# Antibody variants against bacterial CutA

The target is CutA, a bacterial divalent-cation tolerance protein. The site addressed here combines strands carrying several acidic side chains, the turn between them, and a neighbouring loop that follows a helix. The binder is an antibody Fv. Every structure and outcome described is a model's prediction, and none comes from experiment.

Target sequence: MSHSTRMLFCTCGDEQEASALAHYLIEEKLAACVNIIPKVQSVYEWNGKVESDTELLLIIKTSKLKLQSLKDAIKQKHSYDSPELISFKIDDGLPEYLSWIEAQTK

Starting design: VH: QVQLVQSGAEVKKPGASVKVSCKAFGYTFTKGGIHWVRQAPGQGLEWVGWIRANTGKTNYAQKFQGRVTMTRDTSISTAYMELSRLRSDDTAVYYCARAPIKSNYFDIWGQGTMVTVSS VL: DIQMTQSPSSVSASVGDRVTIACRASESISTLLNWYQQRPGKAPQLLIYAASRLASGVPSRFSGSGSGTDFTLTINSLQPEDFATYYCQQGYEASLTFGGGTKLEIK

Structure prediction before any mutation:
Amino acid sequence: MSHSTRMLFCTCGDEQEASALAHYLIEEKLAACVNIIPKVQSVYEWNGKVESDTELLLIIKTSKLKLQSLKDAIKQKHSYDSPELISFKIDDGLPEYLSWIEAQTK
Amino acid sequence: QVQLVQSGAEVKKPGASVKVSCKAFGYTFTKGGIHWVRQAPGQGLEWVGWIRANTGKTNYAQKFQGRVTMTRDTSISTAYMELSRLRSDDTAVYYCARAPIKSNYFDIWGQGTMVTVSS
Amino acid sequence: DIQMTQSPSSVSASVGDRVTIACRASESISTLLNWYQQRPGKAPQLLIYAASRLASGVPSRFSGSGSGTDFTLTINSLQPEDFATYYCQQGYEASLTFGGGTKLEIK
């Protein structure tokens, strides 16, 4: 049986925002699981200068069905005006887990 | 209770310098940038420059390059703007404003500091 | 620098009216366009960021739209407190720049 699961990366600037966003995504059934990885070193250009900062990385597991709604929610709730949110297809995994992702996001 | 509180009004003569302070309350000062925006009487808003609170890196509008210096003291959550070789057309209200990390919208503004340059 | 052109420079309207203010960038800024309200004698306040996102505490009668170079701020059912000057600002690249402002007057 083919699966339609997705993994997304999203970064946040502080712990409270990361936690609030993760809980919101789960409560609204926009995601099945969110891992929050603290202390991610980010290097980027901001206002003409190369900057570095410590951020948090959200690894979001969801289904294709909820992908657009998830992107819309992050765009509306994230404090960054142009937040990082990129999506990957999950090619394979334990069938029971992939089915669980789909079940949690119906 | 996030706010930016600026130092008081200044009256200066042409050729002098002014240093305006901007103290941050209610948020982690190093998690963002402080922008300086001025407004001459009866005129619009003009961006002066920016300082990254964490690193102290700056970007100044070309018009002010060579005359403006922006600094900060992270131990007291305070940003500063110093404008030198003042002219009468530098008369304006100077605002500091916060942009959240990785963003360039100004969600918190200071109350403004009137700088008057007259002979 | 990216030039921001606002129109009109002023507008007269009555309480209850719908008002639309335009902002145009000299080159594409994606959706990185912000709107501020400034009442006389006060600091500007954020209304809209990222073209269409309402800032915290801003009434829903305010809305923003657009992408690329053309943006609009719309105020539905004007209230007495909405008579102020409105500025757009691009957040796409430094040097950051503002539009010239639109003064919204009663009547």

Numbering is sequential along each chain. Antibody residues carry the prefix VH or VL, and all others belong to CutA. At the start, CDR-H2 lies along the stretch from N47 to D53, CDR-H3 reaches Y44, W46, E55 and the loop from S79 to D81, and the light chain meets N47, K75, Q76 and D81. Each step mutates the best design so far, called the template, and is compared with it.

## 1. VH P100->D + VL L96->Y

Relative to the template, VH P100->D + VL L96->Y is predicted to make the Fv a much poorer binder. VH P100 in CDR-H3 has no lasting contact with CutA, and VL L96 in CDR-L3 only grazes N47. The variant cannot be placed reliably on the target, so contacts do not explain the loss; the original residues may support loop shape. Neither mutation is kept.

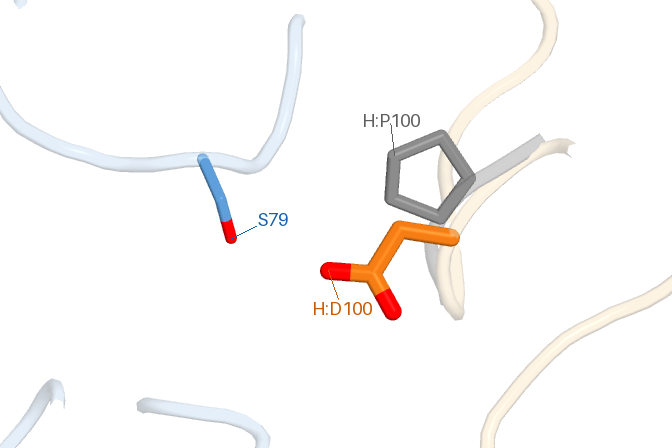
VH P100->D near S79, overlaid on the template's pose, with the old side chain gray, the new one orange and target residues blue. Dashes in these pictures mark polar contacts in a single prediction; some don't hold up in repeat predictions, and the text doesn't count them.

## 2. VH T55->I + VH N104->M

Think of VH T55->I + VH N104->M as a large downgrade to predicted binding. VH T55 in CDR-H2 hydrogen-bonds to E51, while VH N104 in CDR-H3 bonds to W46 and N47 and, through its backbone, to D81. Both replacements remove polar side-chain groups, which may be why no dependable complex emerges. The template stands.

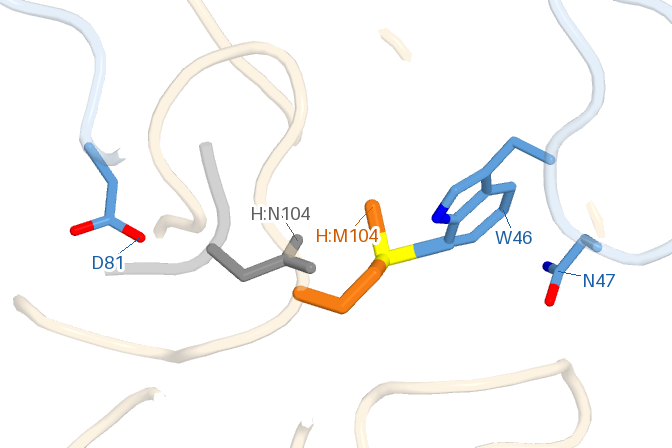
VH N104->M with W46, N47 and D81.

## 3. VH S103->H + VL L32->N

The sequence containing VH S103->H + VL L32->N is expected to bind more loosely. In the template, VH S103 hydrogen-bonds to the backbone of D81, and VL L32 in CDR-L1 rests against the same residue. The variant's binding geometry is uncertain, but added bulk or polarity around D81 could be responsible. The pair is dropped.

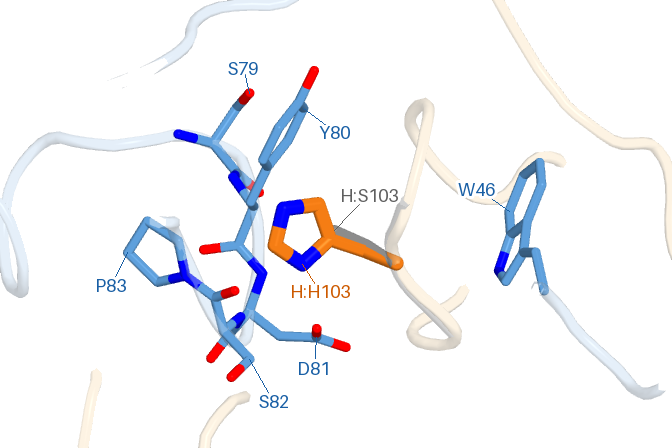
VH S103->H overlaid on the template's pose, with W46 and S79 through P83.

## 4. VH K57->N + VL R53->S

Relative to the template, VH K57->N + VL R53->S gives a roughly equivalent binder in the prediction. VH N57 retains the lysine's contact with K49 but hydrogen-bonds to E51 instead of the V50 backbone. In CDR-L2, VL R53 bonds to the K75 backbone and lies against K75 and Q76, whereas serine scarcely reaches K75.

Elsewhere, hydrogen bonds form from VH R52 to Y44 and from the VH S103 backbone to W46, while others, including that from VH K31 to T54, lapse. Gains and losses may cancel, and the template is unchanged.

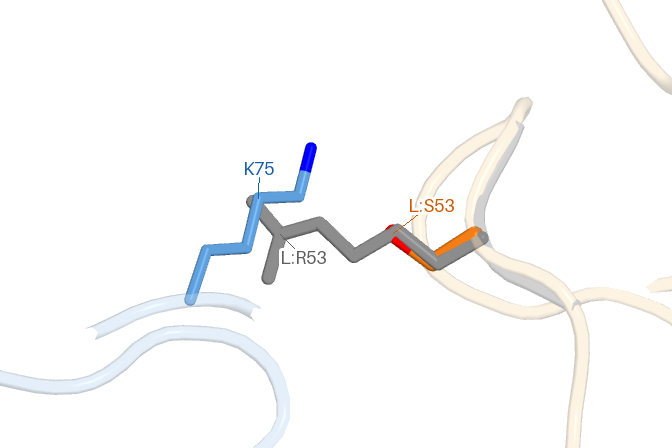
VL R53->S beside K75, with the old binder overlaid on the new pose.

## 5. VH T55->S + VH K57->N

Think of VH T55->S + VH K57->N as an upgrade to predicted binding. VH S55 preserves the threonine's hydrogen bond to E51. VH N57 keeps the lysine's contacts with K49 and the V50 backbone while adding a bond to E51, and VH R52 gains one to Y44.

Small polar side chains appear to fit this strand well. However, VH K57->N also occurs in the neutral pair of step 4, and neither mutation is tested alone. Both enter the template.

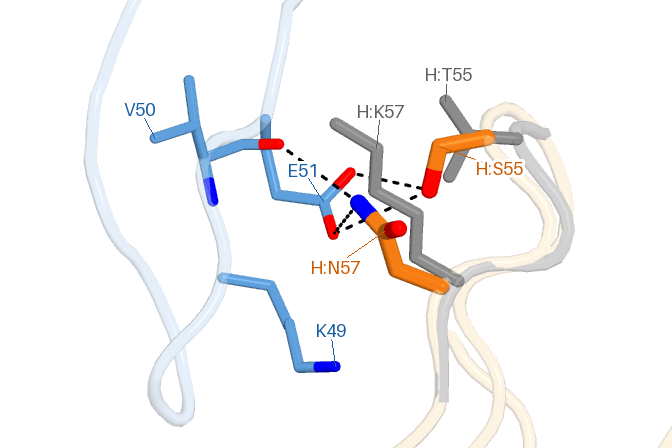
VH T55->S + VH K57->N with K49, V50 and E51.

## 6. VH I101->R + VH K102->F

The sequence containing VH I101->R + VH K102->F is predicted to bind far more loosely. In CDR-H3, VH I101 sits against D53, E55 and Y80, while VH K102 lies along Y44 and Y80 and forms a salt bridge with E55. No trustworthy arrangement is found for the variant. Phenylalanine cannot make that bridge, and arginine may be too long or polar for its position. Neither is retained.

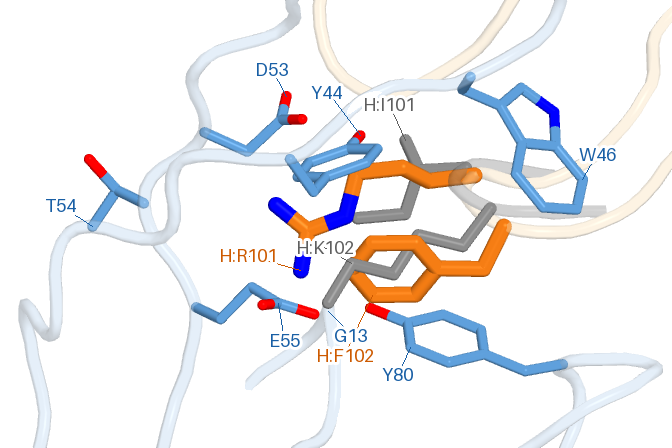
VH I101->R + VH K102->F overlaid on the template's pose, near Y44, D53, E55 and Y80.

## 7. VH H35->Y + VH K102->N

Compared with the template, VH H35->Y + VH K102->N yields a much poorer binder as modelled. VH H35 in CDR-H1 only brushes N47, and the variant's contacts cannot be assigned with confidence. Asparagine lacks the charge and reach that VH K102 offers E55, although crowding by the tyrosine could also contribute. The template stays.

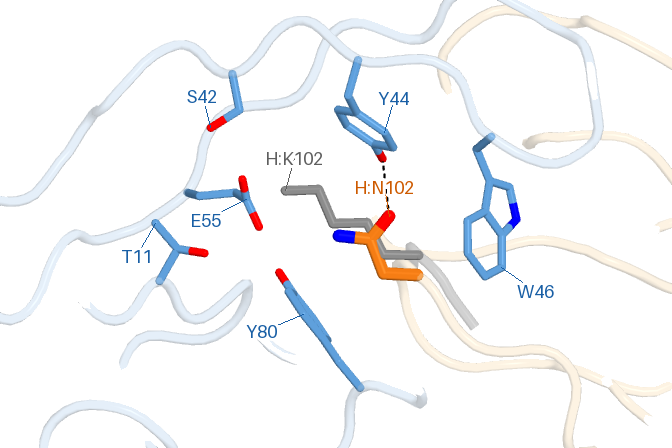
VH K102->N among Y44, W46, E55 and Y80.

## 8. VH N104->S

Think of VH N104->S as a severe downgrade to computed binding. The asparagine leans on W46 and hydrogen-bonds to W46 and N47; with serine, the Fv has no well-defined placement. This single mutation isolates the position and suggests that polarity alone is insufficient, probably because serine is too short to replace the amide. VH N104 remains.

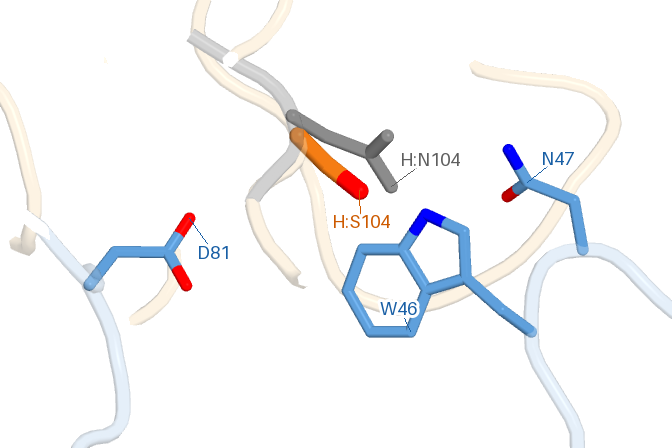
VH N104->S with W46, N47 and D81.

## 9. VH N104->E + VL Y49->L

The sequence containing VH N104->E + VL Y49->L is modelled as binding more loosely. VL Y49 is a framework residue at the fringe of H78 and S79. Glutamate is longer than VH N104, cannot donate hydrogen bonds as the amide does, and would bring negative charge near D81. Without a reliable structure of the complex, these reasons are tentative. The pair is set aside.

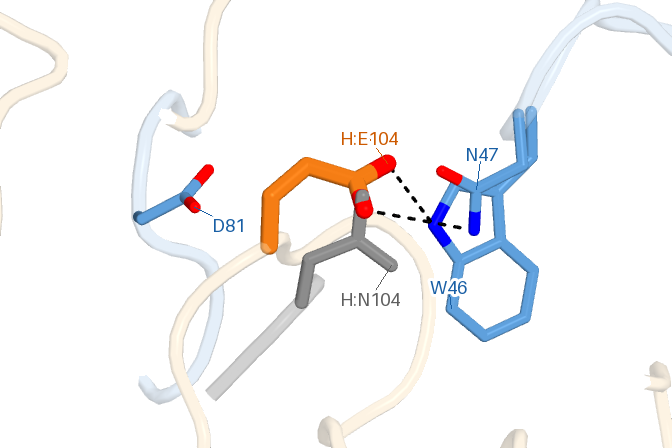
VH N104->E with W46, N47 and D81.

## 10. VH I101->L + VL L32->I

Relative to the template, VH I101->L + VL L32->I is predicted to make the Fv a much better binder. VH L101 keeps contact with Y80 but no longer presses on the acidic D53 and E55. VL I32 meets D81 as the leucine does. Nearby, VH W50 gains contact with W46, and VH K102 forms a backbone-to-backbone hydrogen bond with D81, while VH S103 and VH Y105 lose their hold on D81.

Both mutations alter only side-chain branching, so a better fit of shapes is plausible, although the contacts do not fully explain so large a gain. The two join the template together, and their separate contributions are unknown.

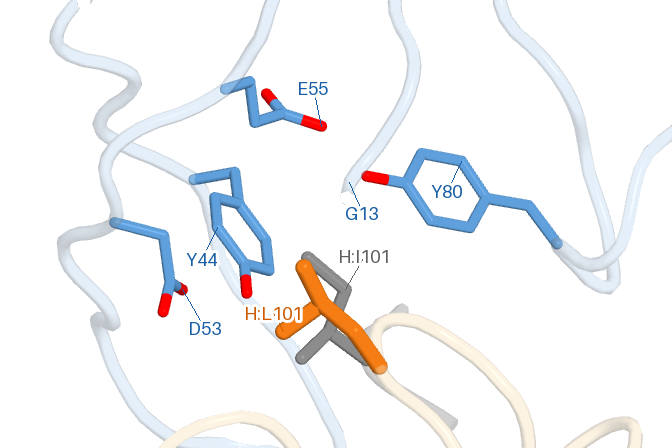
VH I101->L with G13, Y44, D53, E55 and Y80.

## 11. VH N57->D + VH L101->H

Think of VH N57->D + VH L101->H as a major downgrade to expected binding. VH D57 still touches K49 but loses the hydrogen bonds to V50 and E51, as might follow from replacing a donor with a negative charge beside glutamate. Neighbouring bonds from VH R52, VH S55 and VH T58 also disappear. VH H101 stays against Y80 and adds hydrogen bonds to D53 and Y80, and VH K31 gains a salt bridge to D53, but these apparently do not compensate. The template is kept.

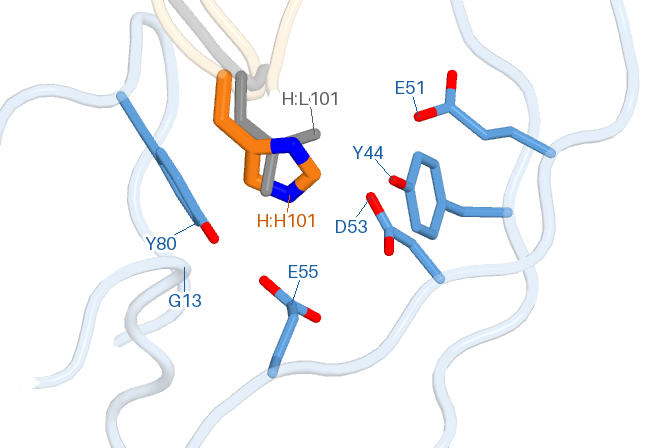
VH L101->H near Y44, E51, D53, E55 and Y80.

## 12. VH L101->N

The sequence containing VH L101->N is predicted to bind much more loosely. Asparagine exchanges the leucine's packing against Y80 for a hydrogen bond to D53. The backbone bond between VH K102 and D81 is lost, as is the bond from VH R52 to Y44, although VH S103 and VH Y105 regain their D81 contacts. Nonpolar contact with Y80 seems to be worth more here than an added polar bond. Leucine stays.

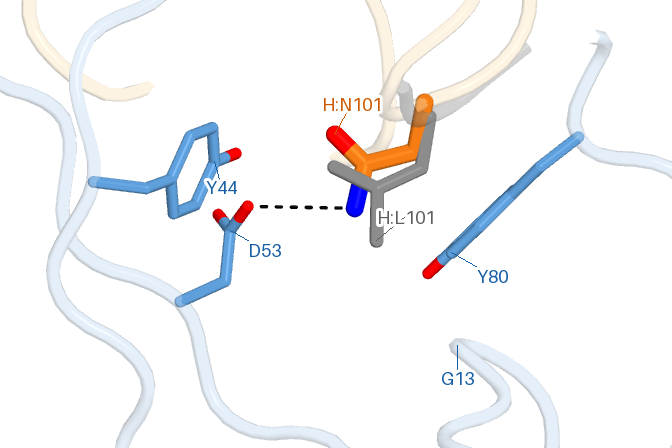
VH L101->N with G13, Y44, D53 and Y80.

## 13. VH K102->G + VH N104->F

Against the template, VH K102->G + VH N104->F is computed to give a far poorer binder. Glycine removes the side chain that spans Y44, Y80 and E55, and phenylalanine puts a bulky ring where an amide bonds to N47. Either change could account for the absence of a credible complex, and neither is carried forward.

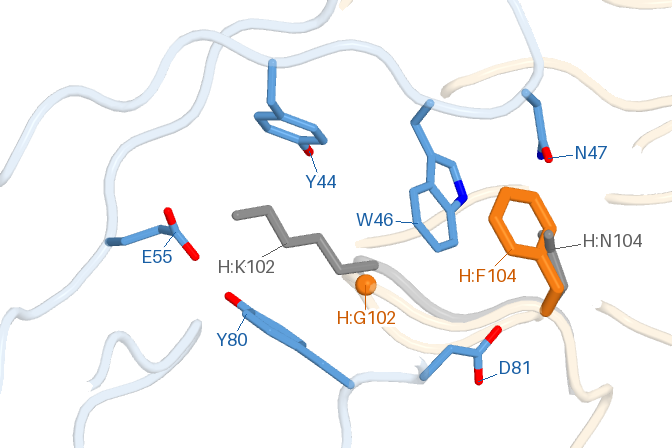
VH K102->G + VH N104->F overlaid on the template's pose, with Y44, W46, N47, E55, Y80 and D81.

## 14. VH Y105->R

Think of VH Y105->R as an upgrade to modelled binding. At this CDR-H3 position, arginine preserves the tyrosine's hydrogen bond to the S79 backbone and adds a salt bridge with D81. Complementing that charge is the likely source of the gain, which comes despite the loss of the bond from VH R52 to Y44. The mutation enters the template.

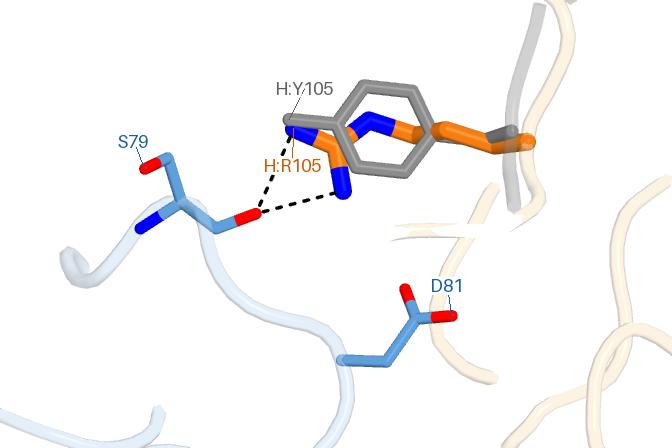
VH Y105->R with S79 and D81.

## 15. VH R52->H + VH K102->H

The sequence containing VH R52->H + VH K102->H is expected to bind far more loosely. VH R52 forms salt bridges with E51 and D53, which histidine reduces to hydrogen bonds. VH H102 remains against Y44 and Y80 and adds a hydrogen bond to Y44, but the bridge to E55 is gone. Histidine is mostly uncharged at neutral pH, so the result suggests that these acidic residues need positive partners. The template is unchanged.

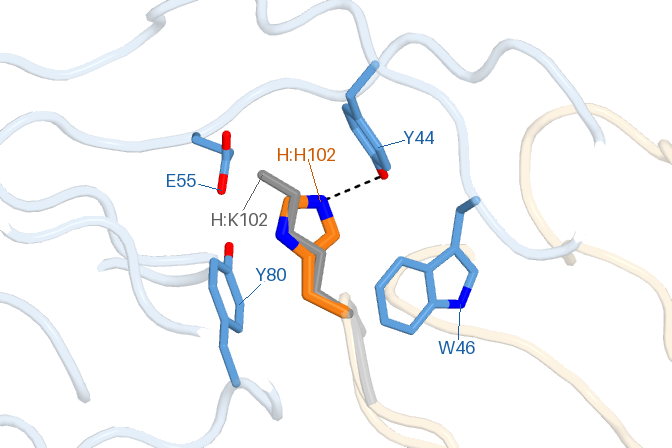
VH K102->H with Y44, W46, E55 and Y80.

## 16. VH N59->D

Relative to the template, VH N59->D is predicted to make the Fv a poorer binder. The CDR-H2 asparagine hydrogen-bonds to the N47 backbone, whereas aspartate makes only marginal contact, perhaps because it has no donor group. K49 also loses its contact with VH W50 and its bond to the VH T58 backbone. Asparagine is retained.

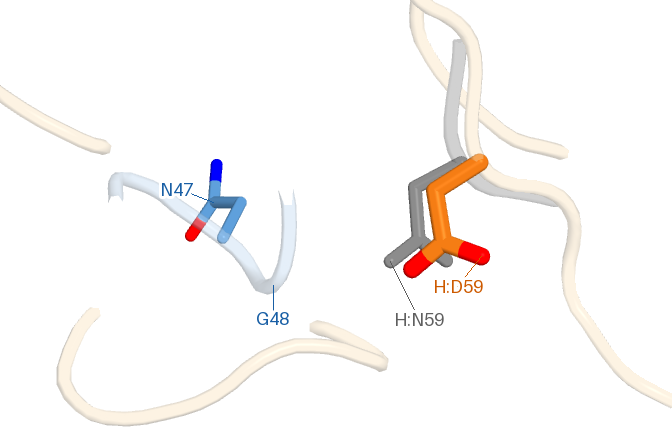
VH N59->D beside N47 and G48.

## 17. VH R52->H + VH S103->Q

Think of VH R52->H + VH S103->Q as a downgrade to predicted binding. Histidine again replaces the salt bridges to E51 and D53 with hydrogen bonds. VH Q103 rests on S79 and bonds to it, where serine makes little contact, and VH L101 shifts from Y80 to D53. The lost charge and this shift are both possible causes, and the pair does not separate them. Neither mutation is adopted.

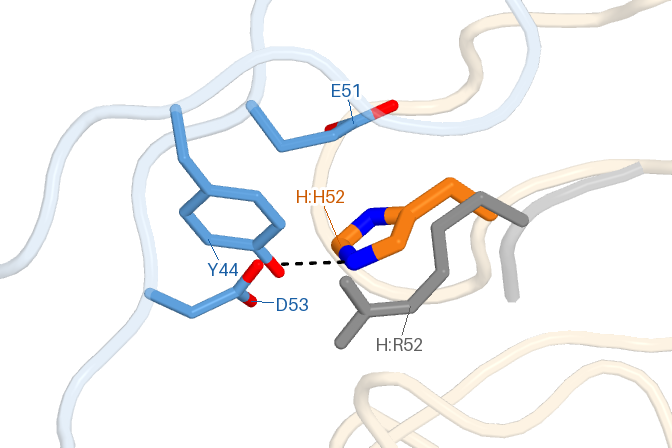
VH R52->H with Y44, E51 and D53.

## 18. VH K102->M

The sequence containing VH K102->M is computed to bind much more loosely. Methionine preserves the contacts with Y44 and Y80 and the backbone bond to D81, but cannot form the salt bridge with E55. VH W50 also loses contact with W46. Because the position's own packing survives, the missing charge is the most likely cause, consistent with every other replacement of VH K102. Lysine stays.

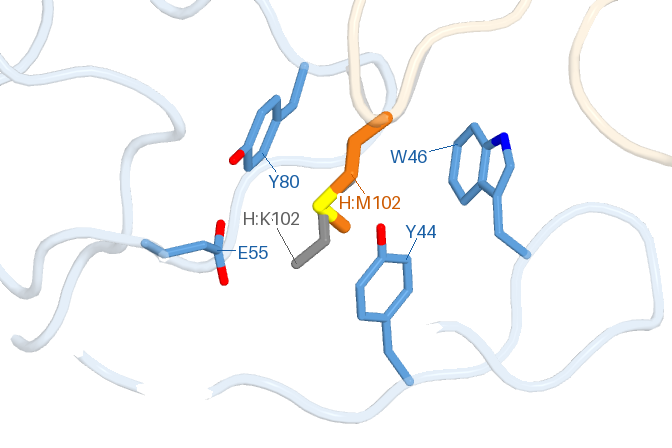
VH K102->M with Y44, W46, E55 and Y80.

## Final design and target preferences

The best design is the template formed in step 14. It carries VH T55->S + VH K57->N + VH I101->L + VH Y105->R + VL L32->I and is predicted to bind far better than the start.

Final sequences: VH: QVQLVQSGAEVKKPGASVKVSCKAFGYTFTKGGIHWVRQAPGQGLEWVGWIRANSGNTNYAQKFQGRVTMTRDTSISTAYMELSRLRSDDTAVYYCARAPLKSNRFDIWGQGTMVTVSS VL: DIQMTQSPSSVSASVGDRVTIACRASESISTILNWYQQRPGKAPQLLIYAASRLASGVPSRFSGSGSGTDFTLTINSLQPEDFATYYCQQGYEASLTFGGGTKLEIK

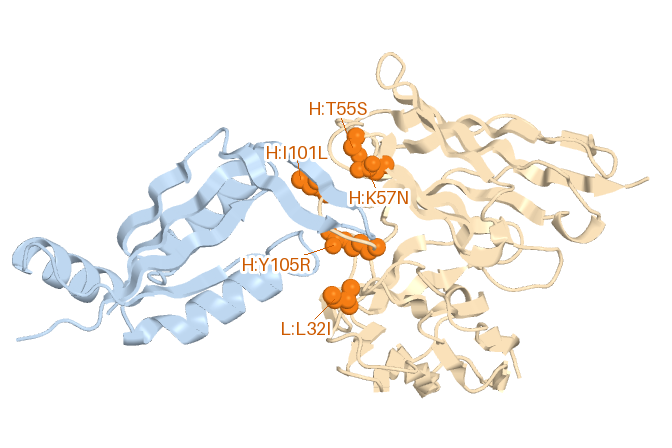
The whole final complex, with CutA pale blue, the Fv pale orange and side chains that differ from the start as orange spheres.

The predictions favor positive side chains placed against particular acidic residues: VH K102 at E55, VH R105 at D81 and, on evidence from paired mutations only, VH R52 at E51 and D53. Beside these, they favor aliphatic residues, with VH L101 against Y80 and VL I32 against D81. Around W46 and N47 they prefer the asparagine amides of VH N104 and VH N59, and along K49 to E51 the small, neutral pair VH S55 and VH N57. VH K31, VH W50, VH T58, VL R53 and VL A94 complete the modelled interface, but none is varied alone.

The predictions argue against neutralizing the salt bridges, replacing the interface asparagines with acids, changing the size of VH N104, or putting a polar residue in place of VH L101. Added hydrogen bonds are a poor guide to predicted affinity when they come at the cost of a charge pair or of nonpolar contact with Y80.